Our target is an ArsR family transcriptional regulator from the Bacteroidota/Chlorobiota group: MSARPARLAVSDRTCVRPDSSADREAELQAVHRDALGNDHLVALSAYFTAASNETRLRMLYVLWRAGELCVCDLADLFEITQPAVSRHLKILREKAIVVARRDAQTLYYSVCTDNPFARLLVRLFEEQAASGVTLHLDGLTAPGDSPDA

We start from this 77-residue minibinder: SYEDDIVNILYQLLRILLSLRRRYNLSKDELIRIAEELIEKIIESAPPDWDEEDEEEARKIFYFMFRFLKIFIRIFF

The site is a mostly helical surface. The target's Leu44, Phe48, Leu57, Leu120 and Leu124 form a hydrophobic stretch, bordered by polar residues such as Ser45, Ser52, Arg123 and Glu127. The binder lays its first and third helices across it. Every structure and binding effect here is computed, so take them as plausible estimates rather than measurements.

We begin with four swaps in the binder: L10F, R21I, D51L and I71R. Leu10 rests on the target's Phe48, Leu120 and Leu124, and Ile71 on its Ser52. Arg21 grazes target Val133, while Asp51, in a loop, has no lasting partner. Against the starting design, predicted binding is judged far worse. No reliable bound arrangement emerges. Crowding at position 10 or a long charged chain at 71 could be responsible, but we can't separate them.

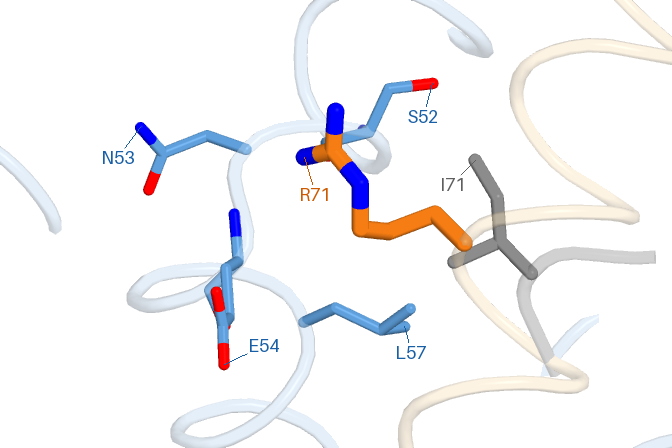
The I71R swap, with the old side chain in gray, the new one in orange, and target Ser52, Asn53, Glu54 and Leu57 in blue. These views use one predicted model apiece and draw its polar contacts as dashes; a bond that most other predictions lack is treated as absent in the text.

Next come E53R, M65Q, F76R and F77M. On the third helix, Met65 touches target Phe48, and Phe76 nestles among the target's Leu57, Tyr61, Phe125, Gln128 and Leu135. Glu53 has no regular contact, and Phe77 skims target Val133. Following these swaps, the binder is predicted to bind far more weakly. Its placement becomes uncertain, plausibly because two hydrophobic contacts turn polar at once.

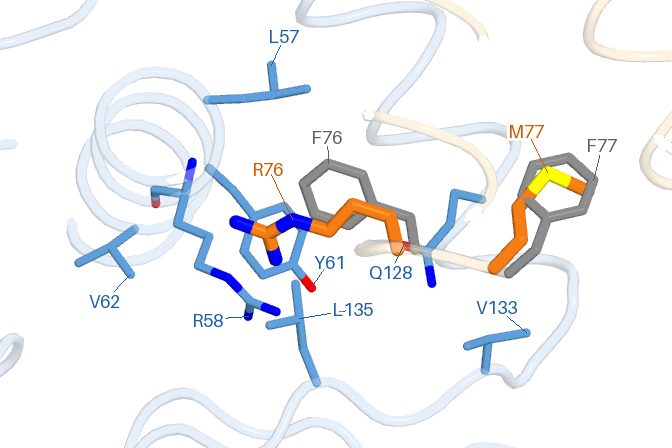
F76R and F77M laid onto the earlier pose, near target Leu57, Tyr61, Gln128 and Val133.

Now take Y11E with I75V. Tyr11 lies against the target's Arg123 and hydrogen-bonds to its Glu127, while Ile75 meets target Glu54, Leu57 and Arg58. Carrying both, the binder is essentially unchanged in predicted binding, so the starting design remains the current lead. In a shifted pose, Glu11 touches target Leu120 and forms a salt bridge with Arg123, perhaps replacing what tyrosine offered. Val75 keeps the same partners as isoleucine.

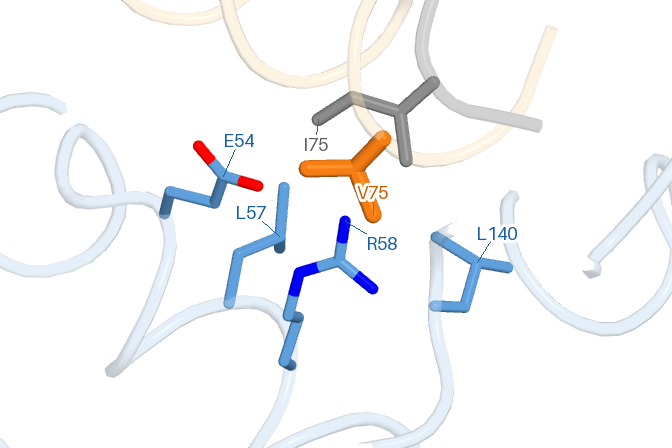
I75V beside target Glu54, Leu57 and Arg58.

The next step, I75Q, changes that same isoleucine alone. If you make this swap, predicted binding drops steeply. Glutamine leaves the binder without a dependable pose. The target's Glu54 and Arg58 may look inviting to a polar group, but their carbon stems, together with Leu57, probably call for a hydrophobic partner.

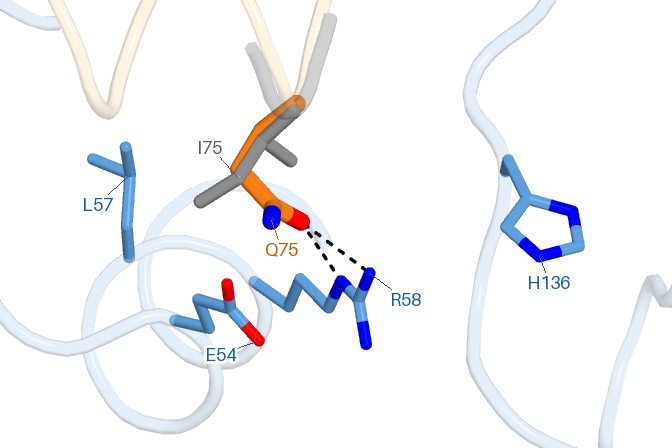
I75Q with target Glu54, Leu57, Arg58 and His136.

Next door, F76E replaces the ring that sits against target Leu57, Tyr61 and Phe125. The computed binding call is a loss. The binder shifts, Glu76 makes only a backbone hydrogen bond to target Arg58, and binder Phe72 comes away from target Leu57. A carboxylate is presumably a poor substitute for a broad nonpolar face.

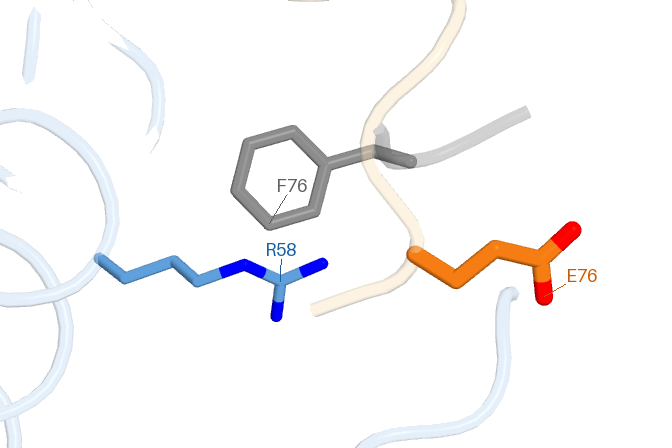
F76E near target Arg58, with the old binder laid onto the new pose.

Over on the first helix, L18E changes a leucine that leans on target Glu127 and Ser131. With this swap in place, the binder is expected to hold the target more loosely. There is no trustworthy pose to inspect, but losing the packing and setting a negative charge beside the target's Glu127 is a likely explanation.

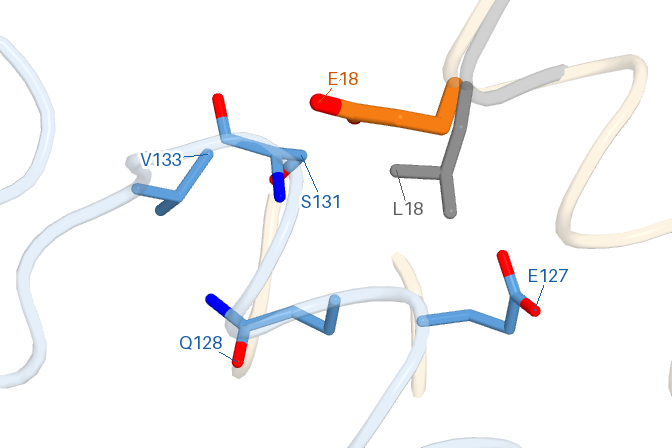
L18E laid onto the earlier pose, beside target Glu127, Gln128, Ser131 and Val133.

Still working from the start, we have E3F, Y11E, K60D and F64K. Glu3 touches target His40 and Leu44, Tyr11 target Arg123 and Glu127, and Phe64 target Ser45 and Phe48. Lys60 has no steady partner. Set against the current lead, this variant's predicted binding is judged far better, and all four swaps carry forward.

The pose adjusts, and Phe3 now reaches the target's Pro116 and Phe117 as well. Glu11 pairs with target Arg123, though close to the like charge of Glu127. Lys64 hydrogen-bonds to target Ser45, which Asp60 brushes, and binder Ile61 gains target Phe48. The added hydrophobic packing is an attractive explanation, but the credit belongs to the group.

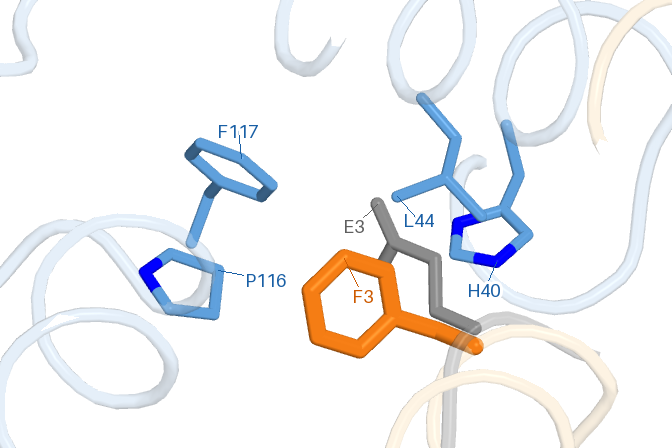
E3F among target His40, Leu44, Pro116 and Phe117, with the old binder laid onto the new pose.

R22K then changes an arginine that hydrogen-bonds to the backbone of target Ser131. Following this swap, the binder is predicted to bind about as strongly as before, and the current lead stays. The pose moves and Lys22 finds no lasting contact, suggesting that this hydrogen bond contributes little.

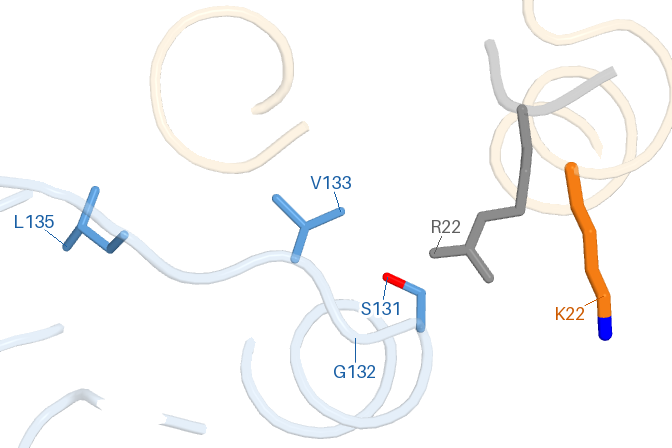
R22K near target Ser131, Gly132, Val133 and Leu135.

Consider F3E with I75V. Phe3 covers target His40, Leu44, Pro116 and Phe117, and Ile75 still meets target Glu54, Leu57 and Arg58. Carrying this pair, the binder is impaired in predicted binding relative to the current lead. In the altered pose, Glu3 makes only glancing contacts and Val75 loses target Leu57. Valine was tolerated earlier alongside Y11E, so suspicion falls mainly on the missing ring.

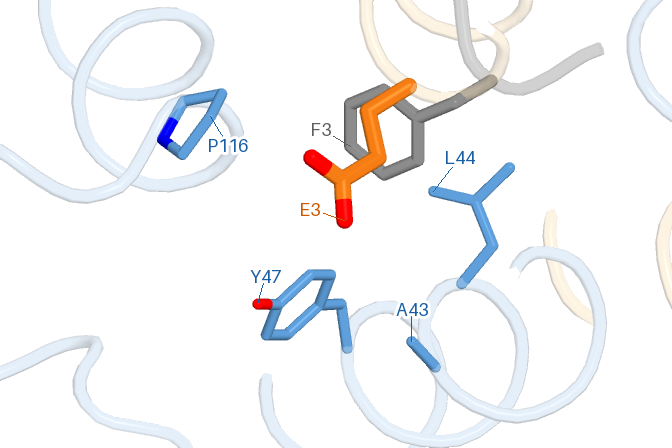
F3E beside target Ala43, Leu44, Tyr47 and Pro116, with the old binder laid onto the new pose.

F76A trims to a methyl group the side chain touching target Leu57, Tyr61, Phe125 and Gln128. Make this swap, and computed binding goes down sharply. Ala76 has just a backbone hydrogen bond to target Gln128, and binder Phe72 loses its contact with that glutamine. Since alanine and glutamate both cost something here, the ring's packing itself seems to matter.

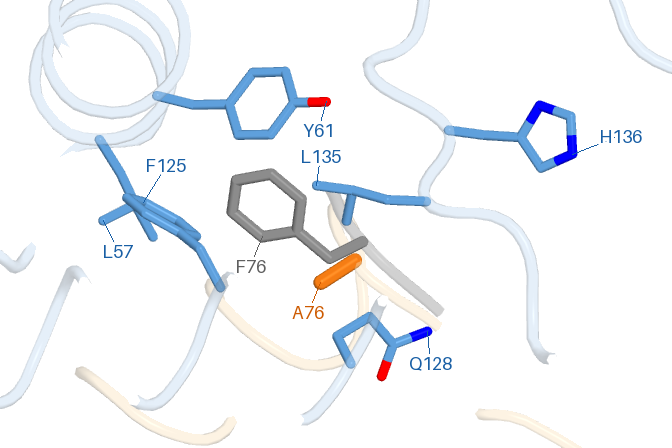
F76A facing target Leu57, Tyr61, Phe125 and Gln128.

Now we have F3S and I6Q. Both old side chains rest on target Leu44, with Phe3 also reaching the target's His40, Pro116 and Phe117. The predicted call for binding is a loss. As the binder repositions, Ser3 holds nothing consistently and Gln6 only skims the surface. Binder Phe77 picks up target Gln128, but Leu10 and Ile61 lose target Leu124 and Leu44, respectively. Polar side chains probably cover this greasy patch poorly.

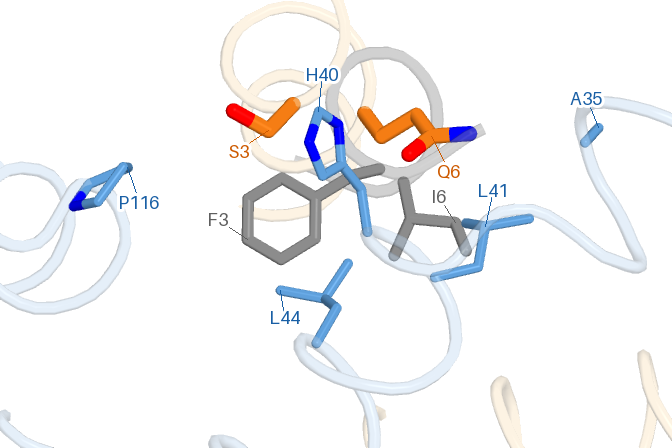
F3S and I6Q near target Ala35, His40, Leu44 and Pro116, with the old binder laid onto the new pose.

The following step pairs R15K with I71T. Arg15 forms a salt bridge with target Glu127, and Ile71 lies along target Ser52, Asn53 and Glu54. Once these swaps are in, the binder is predicted to bind more tightly, and this becomes the current lead. The pose shifts, with Lys15 keeping the bridge. Thr71 hydrogen-bonds to the backbone of target Ser52 while touching Glu54 and Leu57. Threonine's mix of hydroxyl and methyl may suit this polar rim, although neither swap is tested alone.

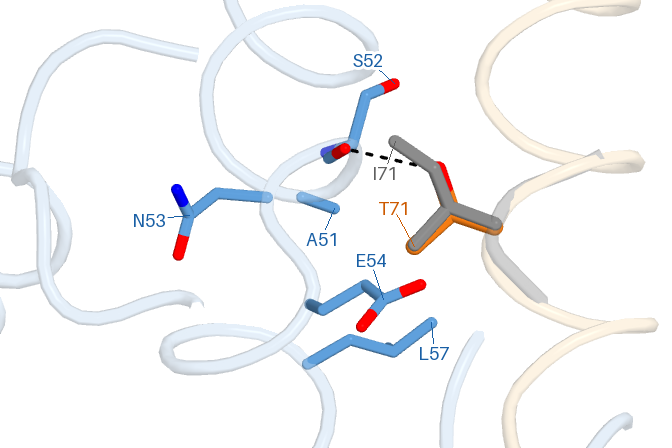
I71T with target Ser52, Asn53, Glu54 and Leu57, the old binder laid onto the new pose.

Next are F3Y, L14I, R67V and F68V. Here Phe3 touches target Leu44, Tyr47 and Pro116, Leu14 meets target Leu124, and Arg67 grazes target Ser52. Phe68 sits among the target's Phe48, Ala51, Leu57, Leu121 and Leu124. Compared with the current lead, modelled binding is judged far worse. The binder moves, and Val68 reaches none of those leucines. Tyr3 keeps only target Leu44, while Ile14 retains its partner and Val67 settles on target Ser52. A gap left by the ring at 68 is a plausible cause, though the other swaps may contribute.

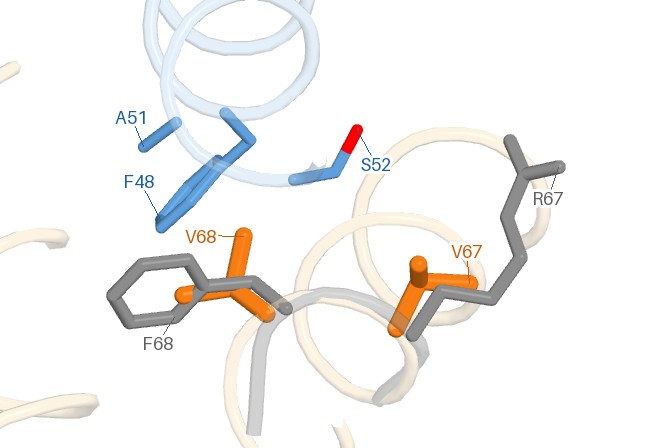
F68V and R67V by target Phe48, Ala51 and Ser52, with the old binder laid onto the new pose.

L10Y and K15R both lie on the first helix. Leu10 contacts target Phe48, Leu120 and Leu124, and Lys15 pairs with target Glu127. Following these swaps, the binder is expected to bind much more weakly. In a changed pose, Tyr10 merely brushes target Leu124, and Arg15 target Glu127. Binder Tyr2 and Trp50 find new contacts, but Glu11 and Ile61 lose some. Both variants with a ring at position 10 fare badly, hinting at limited room, though both carry other swaps.

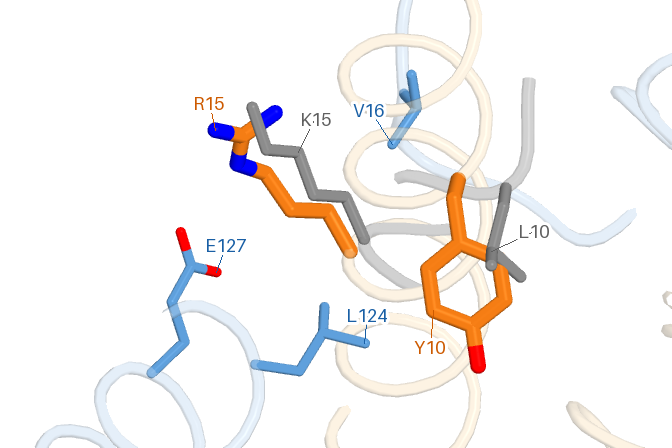
L10Y and K15R near target Val16, Leu124 and Glu127, with the old binder laid onto the new pose.

D54L changes an aspartate early in the third helix that has no regular contact with the target. Carrying it, the binder is improved in predicted binding and becomes the current lead. Leu54 only grazes target Leu41, and as the pose shifts, binder Leu10 loses target Leu124 and Lys15 loses its salt bridge. These contacts don't explain the gain. Leucine may simply support the helix better than aspartate does.

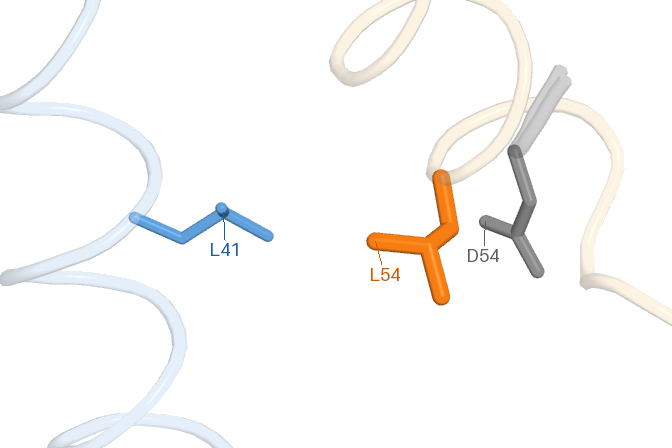
D54L beside target Leu41.

Now come R22D, E52F, I75K and F76Y. Arg22 lightly touches target Ser131, and Glu52 has no steady partner. Ile75 lies on target Glu54, Leu57 and Arg58, and Phe76 on target Leu57, Tyr61, Phe125 and Gln128. If you make these swaps, predicted binding falls a long way. No convincing pose remains. Lysine beside target Arg58 is one suspect, echoing the trouble with glutamine at 75, but we can't assign the blame.

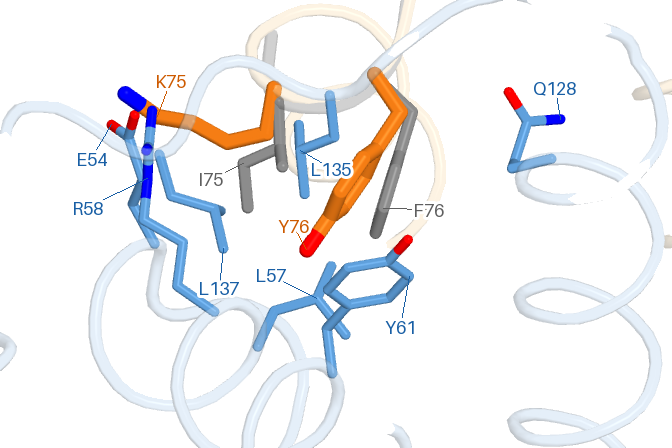
F76Y and I75K laid onto the earlier pose, with target Glu54, Leu57, Arg58, Tyr61 and Gln128.

The best design overall therefore carries E3F, Y11E, R15K, D54L, K60D, F64K and I71T. It is predicted to bind far better than the start, with a confidently modelled interface. Here is its sequence: SYFDDIVNILEQLLKILLSLRRRYNLSKDELIRIAEELIEKIIESAPPDWDEELEEEARDIFYKMFRFLKTFIRIFF

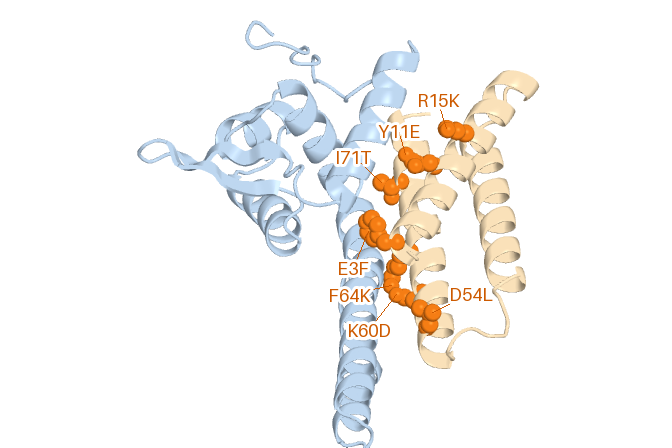
The final complex, with the target in pale blue, the binder in pale orange, and side chains that differ from the start as orange spheres.

So what does this target want from a binder? The predictions favor a hydrophobic face spread over two helices. Phe3 covers the target's Leu44, Pro116 and Phe117, while Leu10, Ile61 and Met65 gather around its Phe48. Phe68, Phe72 and Phe76 surround its Leu57, and position 75 suits a branched nonpolar residue. Single swaps make the case clearest at 75 and 76.

Around that face, the favored design sets Glu11 against target Arg123, Asp60 and Lys64 against target Ser45, and Thr71 against the backbone of target Ser52, though all of these arrived with other swaps. Leucine is preferred to aspartate at binder position 54. The predictions argue against shrinking the rings at 3, 68 and 76, putting polar side chains at 3, 75 or 76, introducing a ring at 10, or placing a negative charge at 18 beside the target's Glu127.